# Substitutions in a nanobody against a bacterial DUF4180 domain-containing protein

The target was a bacterial DUF4180 domain-containing protein.

Target sequence, possibly a single domain: MKIKVVKRNNIDVAVVSSDKVLIRDTQSALDFITTVQYETGCNNIALNKEAISDDFFILSSCIAGEILQKFINYRVRFAIYGDFSKYTSNSLKAFMHESNKGNNVYFQSTVSLAINKLSMYDC

Starting nanobody, numbered sequentially rather than by an antibody scheme: QLQLVESGGGLVQAGGSLRLSCTASGSTIIMGWFRQGPGKEREFVASIDVDDGDTYYVDSVKGRFTISRDNAKNTLYLQMNSLKSEDTAVYYCAAITGFRGGRPDHWGKGTRVTVSS

The predicted pose of the binder on its target:
Amino acid sequence: MKIKVVKRNNIDVAVVSSDKVLIRDTQSALDFITTVQYETGCNNIALNKEAISDDFFILSSCIAGEILQKFINYRVRFAIYGDFSKYTSNSLKAFMHESNKGNNVYFQSTVSLAINKLSMYDC
Amino acid sequence: QLQLVESGGGLVQAGGSLRLSCTASGSTIIMGWFRQGPGKEREFVASIDVDDGDTYYVDSVKGRFTISRDNAKNTLYLQMNSLKSEDTAVYYCAAITGFRGGRPDHWGKGTRVTVSS
């Protein structure tokens, strides 16, 4: 797991990348959140989509909402970055689209877009 | 207001079969089954995406349970074959009706399944 802190618009963003799956359920999501918060002090976190279990992106698995609720409960704004064009499920596409309209969880095609999205919002 | 009404629970011997039904009173995006065994937390069993029919199963029931849906009747089915004692639980129908939160937002009252040896 590699972590880099990027400051943009006076907001610190923890940019995380991993070749291994870090988040597969609510417990691993909590472990990820607390590790990044402890190491960086950031409450704006970007993570590559490959670090998240494939089951997260199967909306019918019913785990995405439980995982994302942990980020909300810990007051962490979260952006997942990567190529989402391979997903064909209309339900998943609509879920990501609606999530991007909010202020808490974003799905962005590049790390630069993820950083921009997280750094355009303050409390 | 969406209502989910389960039926089809009962007592069955190990190795037997049972079919659960759940009728929804309105539109849904994902429908599924969860179960809660004695002294256990509620766990996911199976689900179906109403739009494209994509199904998902927990590993412990894969190959034994089949989820399906009759769109005309707005009814969800769970065909349970090769039942085991560990399948004993209250089975809950669940639905995702909106994209807020990405998790079940409606639940039925449950139907009891008891598998005897």

All structures and effects on binding were computed, and none has been tested by experiment.

## Trial 1

The nanobody received two substitutions, I to A at position 29 and R to K at position 103. I29 had grazed target S91, while R103 had lain against target G65 and Q69 and formed a salt bridge with E66. The pair was predicted to impair binding severely, so the starting design remained the parent, the best design so far. The variant could not be placed reliably on the target. Lysine preserved the charge, but the effects of the two substitutions could not be separated.

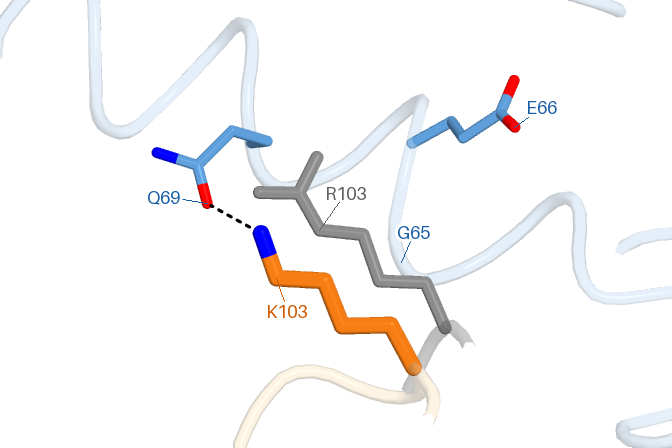
R to K at position 103 near target G65, E66 and Q69, with the old side chain gray, the new one orange and target residues blue. The close-ups each come from a single predicted structure, whose polar contacts are dashed; the discussion ignores those that don't recur across predictions.

## Trial 2

The substitution was F to A at position 99, where the ring had contacted target L59, S91, A94, F95 and E98. The calculation strongly disfavored it, and no dependable binding mode emerged. Alanine was probably too small to cover this helical, partly hydrophobic surface.

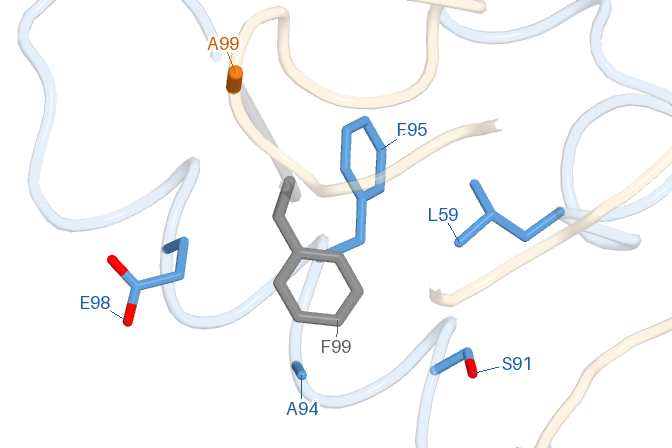
F to A at position 99, overlaid on the parent's pose, with target L59, S91, A94, F95 and E98.

## Trial 3

R to Y at position 103 replaced the side chain that had met target G65, E66 and Q69. The variant was expected to be a much weaker binder. Its position on the target was uncertain. A rigid aromatic ring may have fitted poorly where a flexible chain had lain, with nothing to offset the lost salt bridge.

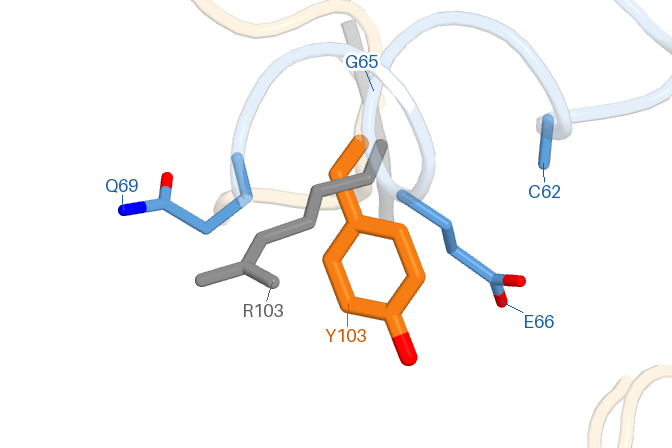
R to Y at position 103, with target C62, G65, E66 and Q69.

## Trial 4

This trial introduced D to F at position 52, which had only brushed target loop residue S89. Binding was predicted to be greatly impaired. No reliable complex was obtained, and the marginal original contact did not explain so large a loss.

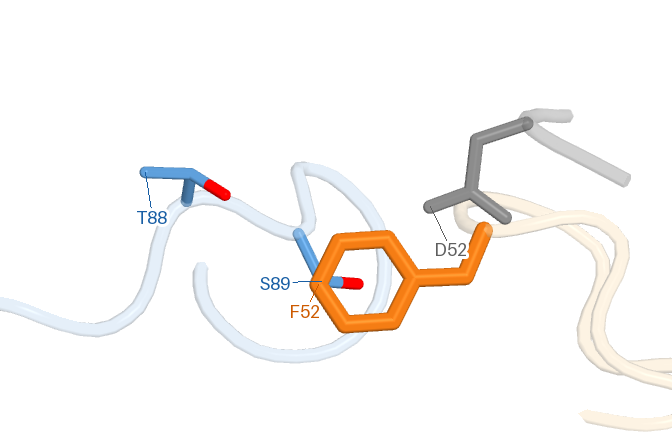
D to F at position 52, with target T88 and S89.

## Trial 5

I to S at position 30 altered a residue that had rested against target S60. It was heavily disfavored by the calculation, which found no convincing placement for the nanobody. The small, polar serine may have given up useful nonpolar packing.

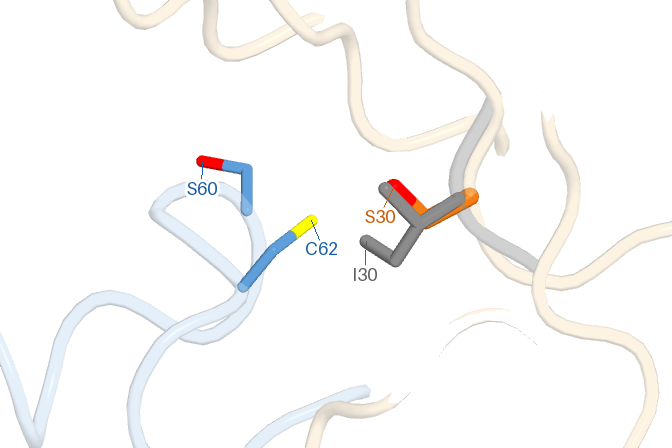
I to S at position 30, overlaid on the parent's pose, with target S60 and C62.

## Trial 6

Y to L at position 56 was combined with P to L at position 104. Y56 had hydrogen-bonded to target D55 and contacted D55, I58, S60 and S61, whereas P104 had no consistent partner. A far weaker binder was expected, and the binding mode was unresolved. Leucine could not supply the tyrosine's hydrogen bond, but removing proline might also have changed the shape of the nanobody's loop.

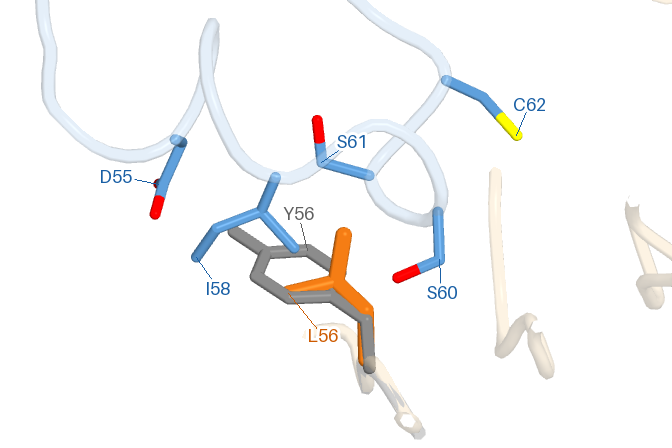
Y to L at position 56, overlaid on the parent's pose, with target D55, I58, S60, S61 and C62.

## Trial 7

The substitution was I to L at position 29, a site in faint contact with target S91. The calculation strongly disfavored it and yielded no trustworthy complex. The contacts did not explain this sensitivity to a mere change in branching.

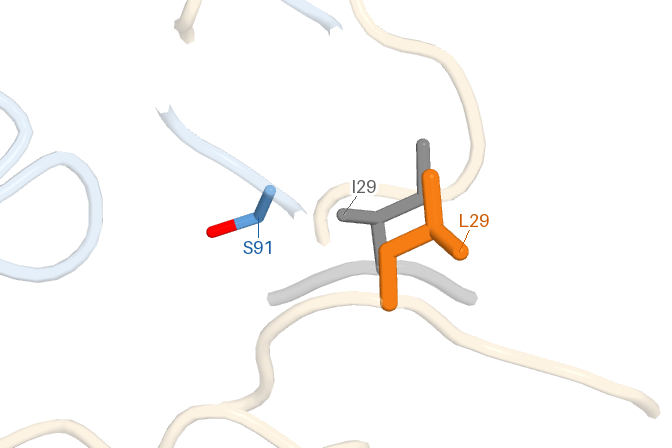
I to L at position 29, with target S91.

## Trial 8

I to Y at position 30 enlarged the side chain that had sat against target S60. This was predicted to impair binding sharply, and the variant had no well-defined placement. Together with the serine result, the loss suggested a site suited to a medium-sized nonpolar residue.

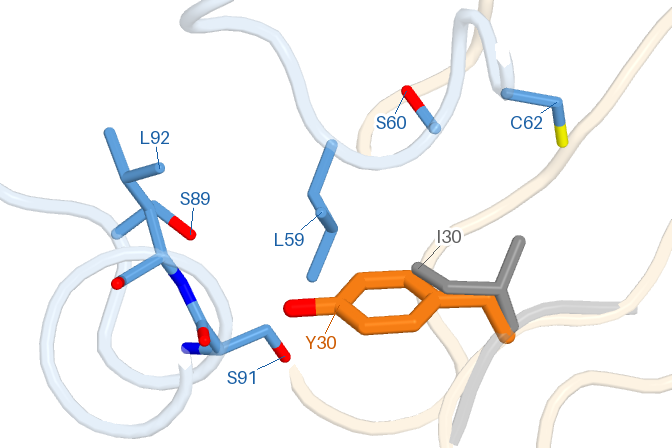
I to Y at position 30, overlaid on the parent's pose, with target residues including L59, S60 and S91.

## Trial 9

D to A at position 49 accompanied F to V at position 99. D49 had hydrogen-bonded to target S91, and F99 had covered target L59, S91, A94, F95 and E98. The variant was expected to be a much weaker binder. Its interface could not be modeled reliably. Both substitutions removed groups that had engaged the same target helix, and either could have caused the loss.

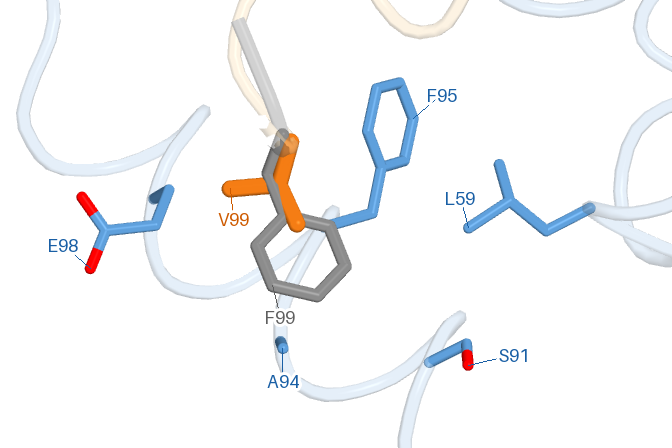
F to V at position 99, with target L59, S91, A94, F95 and E98.

## Trial 10

F to Y at position 99 was paired with R to L at position 103. F99 had contacted target L59, S91, A94, F95 and E98; R103 had touched target G65 and Q69 and formed the salt bridge with E66. The pair was predicted to improve binding, and the variant became the parent.

Y99 kept target S91, A94 and E98, while L103 lay against target G65 and E66. Nanobody P104 replaced F44 against target C62, and nanobody G102 lost its backbone hydrogen bond with target G65. The salt bridge thus appeared dispensable, perhaps because leucine packed well on the helix while tyrosine preserved a ring at position 99. Neither substitution could be credited alone.

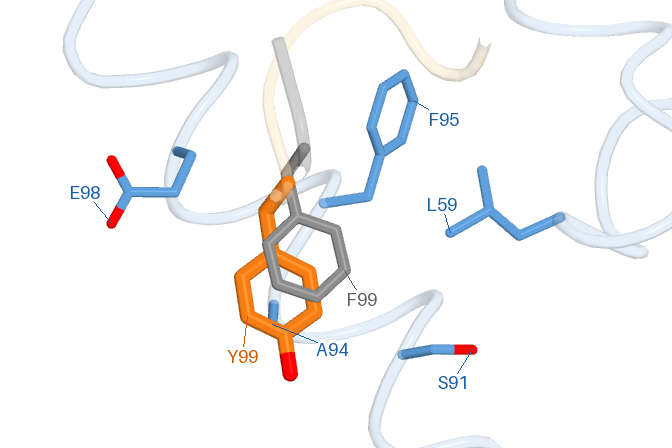
F to Y at position 99, with target L59, S91, A94, F95 and E98.

## Trial 11

L to N at position 103 placed an amide where leucine had met target G65 and E66. The calculation strongly disfavored the change. N103 still touched G65 and hydrogen-bonded to the backbone of both residues. Nanobody F44, Y56 and Y99 gained contacts with target C62, S60 and F95, respectively, while P104 left C62. The new hydrogen bonds probably did not repay the cost of removing water from a polar side chain.

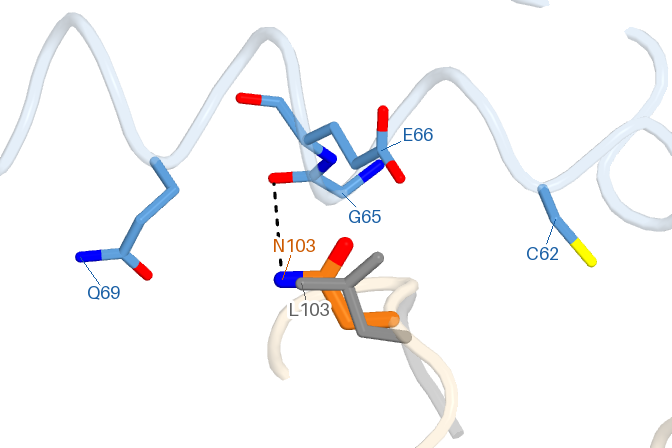
L to N at position 103, with target C62, G65, E66 and Q69.

## Trial 12

G to F at position 102 added a side chain where glycine had only skimmed target L59, C62, G65 and F95. The variant was expected to be a stronger binder and was carried forward as the parent.

F102 settled against target L59 and F95, probably burying hydrophobic surface that glycine had left uncovered. Elsewhere, target S60 gained a hydrogen bond with nanobody D54 and contact with Y56, but lost its packing with I30 and S47. Nanobody Y99 reached target F95, and Y56 lost contact with target I58.

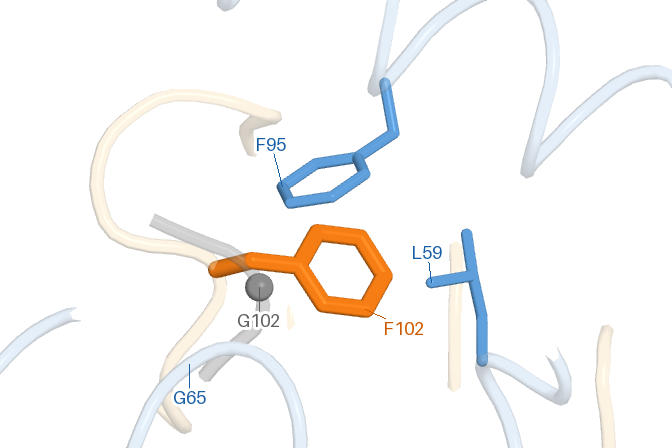
G to F at position 102, with target L59, G65 and F95.

## Trial 13

This trial combined F to L at position 102 with L to R at position 103. In the parent, F102 had contacted target L59 and F95, and L103 had contacted target G65, E66 and Q69. Predicted binding was essentially unchanged, and the parent was retained.

Both new residues kept those partners, and R103 added a salt bridge with E66 and a hydrogen bond to Q69. Leucine appeared able to cover the hydrophobic patch, although opposing effects of the two substitutions could have canceled.

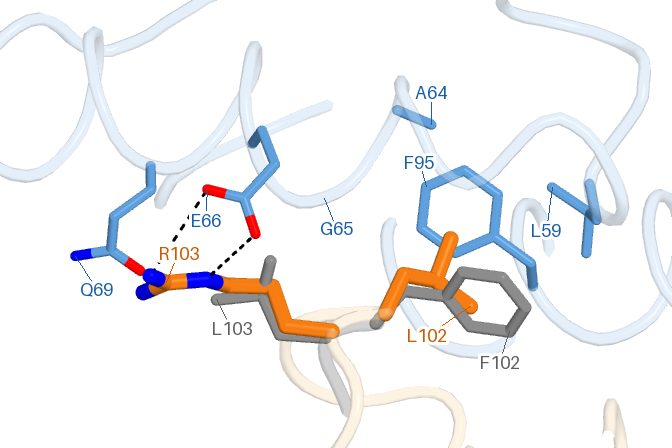
F to L at position 102 and L to R at position 103, with target residues including L59, E66, Q69 and F95.

## Trial 14

Y to N at position 56 replaced the ring that had hydrogen-bonded to target D55 and lain against D55, S60 and S61. The substitution was predicted to impair binding and was not kept. N56 retained only S60 and S61, presumably because it was too short to reach D55.

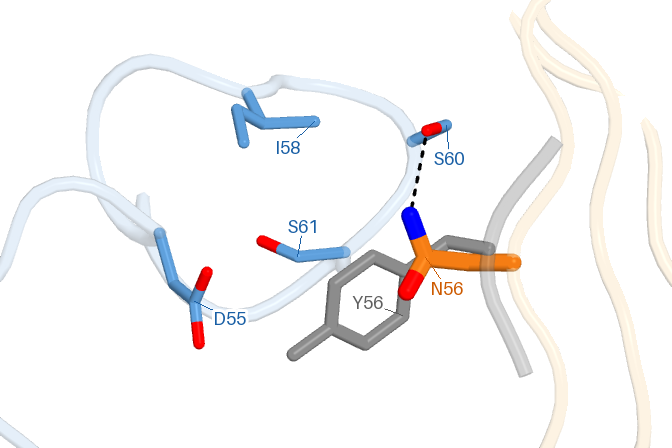
Y to N at position 56, with target D55, I58, S60 and S61.

## Trial 15

The substitutions were T to V at position 28 and G to S at position 98, neither of which had been in sustained contact with the target. The calculation favored the pair, and both passed into the new parent. V28 and S98 also lacked steady partners, so the contacts did not explain the gain. An indirect effect on the shape or flexibility of the binding loops was possible.

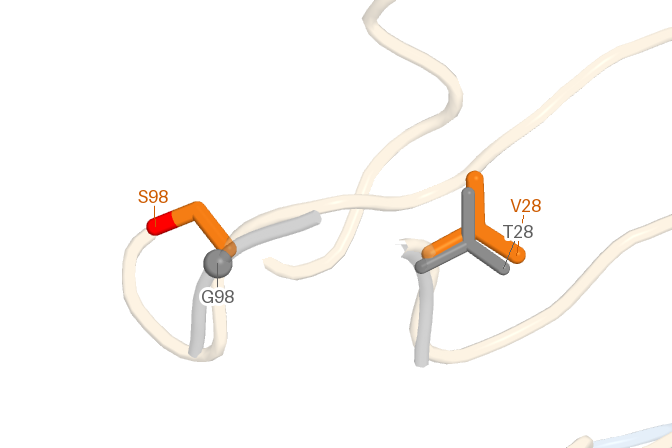
T to V at position 28 and G to S at position 98, with no target residue near enough to be drawn.

## Trial 16

S to L at position 47 changed a residue that had hydrogen-bonded to the backbone of target S60. A much weaker binder was expected, and no credible arrangement of the complex was found. Leucine lacked the hydroxyl and may have been too bulky so close to the target backbone.

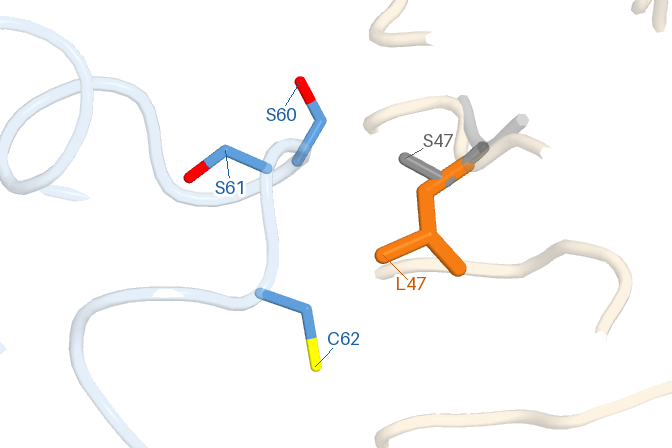
S to L at position 47, with target S60, S61 and C62.

## Trial 17

Y to D at position 56 came with Y to N at position 99. Y56 had engaged target D55, S60 and S61, and Y99 had covered target S91, A94, F95 and E98. The pair was predicted to impair binding severely. The nanobody's placement became uncertain, plausibly because two broad contact surfaces were lost together. Aspartate may also have repelled target D55.

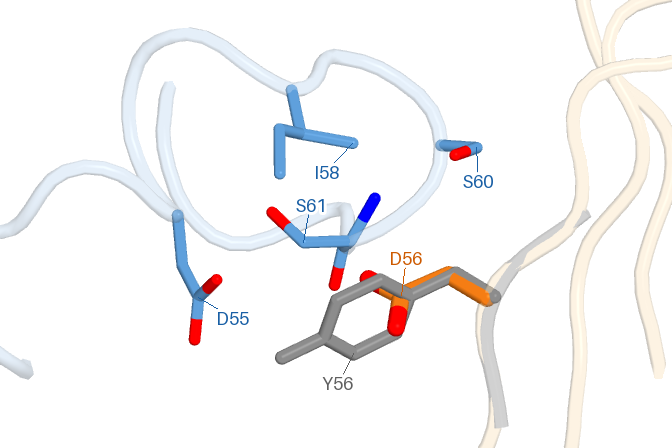
Y to D at position 56, overlaid on the parent's pose, with target D55, I58, S60 and S61.

## Trial 18

R to H at position 100 was combined with F to Y at position 102. R100 had lightly touched target E98, and F102 had rested on target L59 and F95. The variant was strongly disfavored by the calculation.

H100 had no persistent contact, while Y102 kept L59 and F95 and added target G65. Nanobody I30 and S47 regained packing with target S60, and Y56 with target I58, but D54 lost its hydrogen bond to S60. The added hydroxyl may have suited the hydrophobic patch poorly, though losing arginine near the acidic E98 could also have mattered.

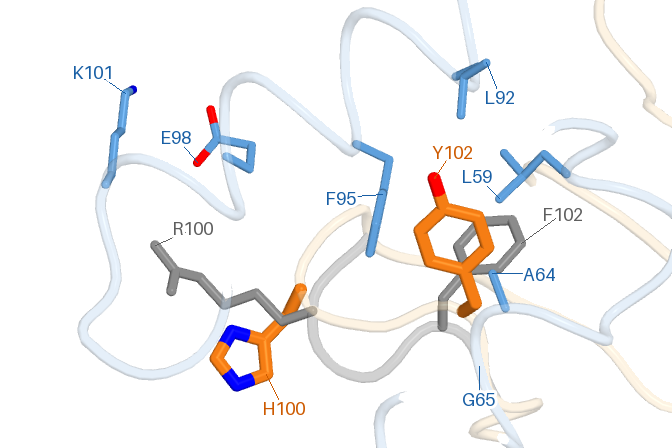
F to Y at position 102 and R to H at position 100, with target residues including L59, G65, F95 and E98.

## Trial 19

D to S at position 51 was paired with L to D at position 103. D51 had made glancing contact with target N90 and S91, and L103 had lain against target G65 and E66. The variant was expected to be a far weaker binder, leaving the parent in place.

S51 hydrogen-bonded to target S91, while D103 touched G65 and hydrogen-bonded to the backbone of E66. A carboxylate beside the acidic E66 was a likely liability, consistent with the result for asparagine, but its effect was not isolated.

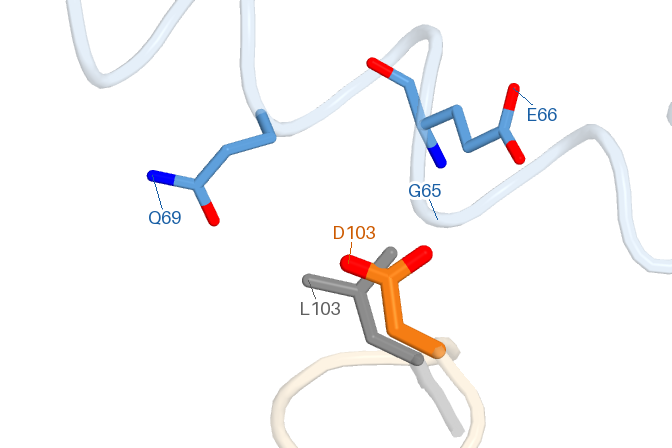
L to D at position 103, with target G65, E66 and Q69.

## Final design and target preferences

The best design came from trial 15 and was expected to be a much stronger binder than the start, with a confidently modeled interface. It carried T to V at position 28, G to S at position 98, F to Y at position 99, G to F at position 102 and R to L at position 103.

Final sequence: QLQLVESGGGLVQAGGSLRLSCTASGSVIIMGWFRQGPGKEREFVASIDVDDGDTYYVDSVKGRFTISRDNAKNTLYLQMNSLKSEDTAVYYCAAITSYRGFLPDHWGKGTRVTVSS

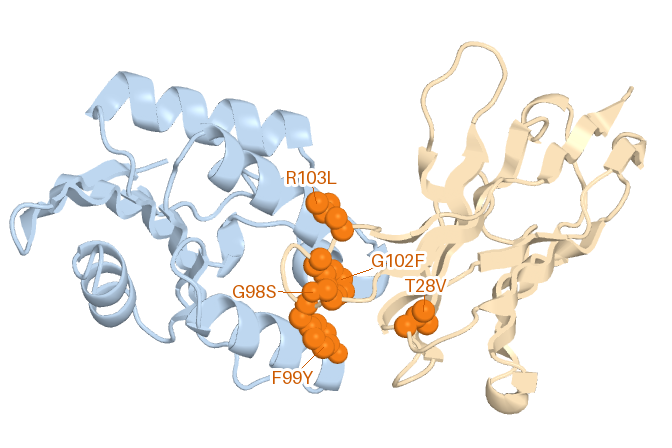
The final complex, with the target pale blue, the nanobody pale orange and side chains that differ from the start as orange spheres.

The predictions favored a nanobody that covered the target's helices with aromatic and aliphatic side chains. Position 99 called for an aromatic ring against target S91, A94, F95 and E98, and position 102 for a hydrophobic residue, phenylalanine or possibly leucine, against target L59 and F95. Position 103 suited leucine or arginine, both of which offered aliphatic surface to the target helix around G65.

Around this core, the favored design kept Y56 against target D55, S60 and S61, along with hydrogen bonds from S47 and D54 to target S60 and from D49 to target S91. Nanobody I30 and F44 added nonpolar contacts with target L59 and C62, respectively.

The calculation disfavored smaller, nonaromatic residues at positions 56 and 99, leucine at 47, serine or tyrosine at 30, and tyrosine or short polar residues at 103. Tyrosine at 102 was suspect but was never tested alone. The substitutions tried at positions 29 and 52 were costly despite minimal target contact, and added hydrogen bonds alone were a poor guide to predicted binding.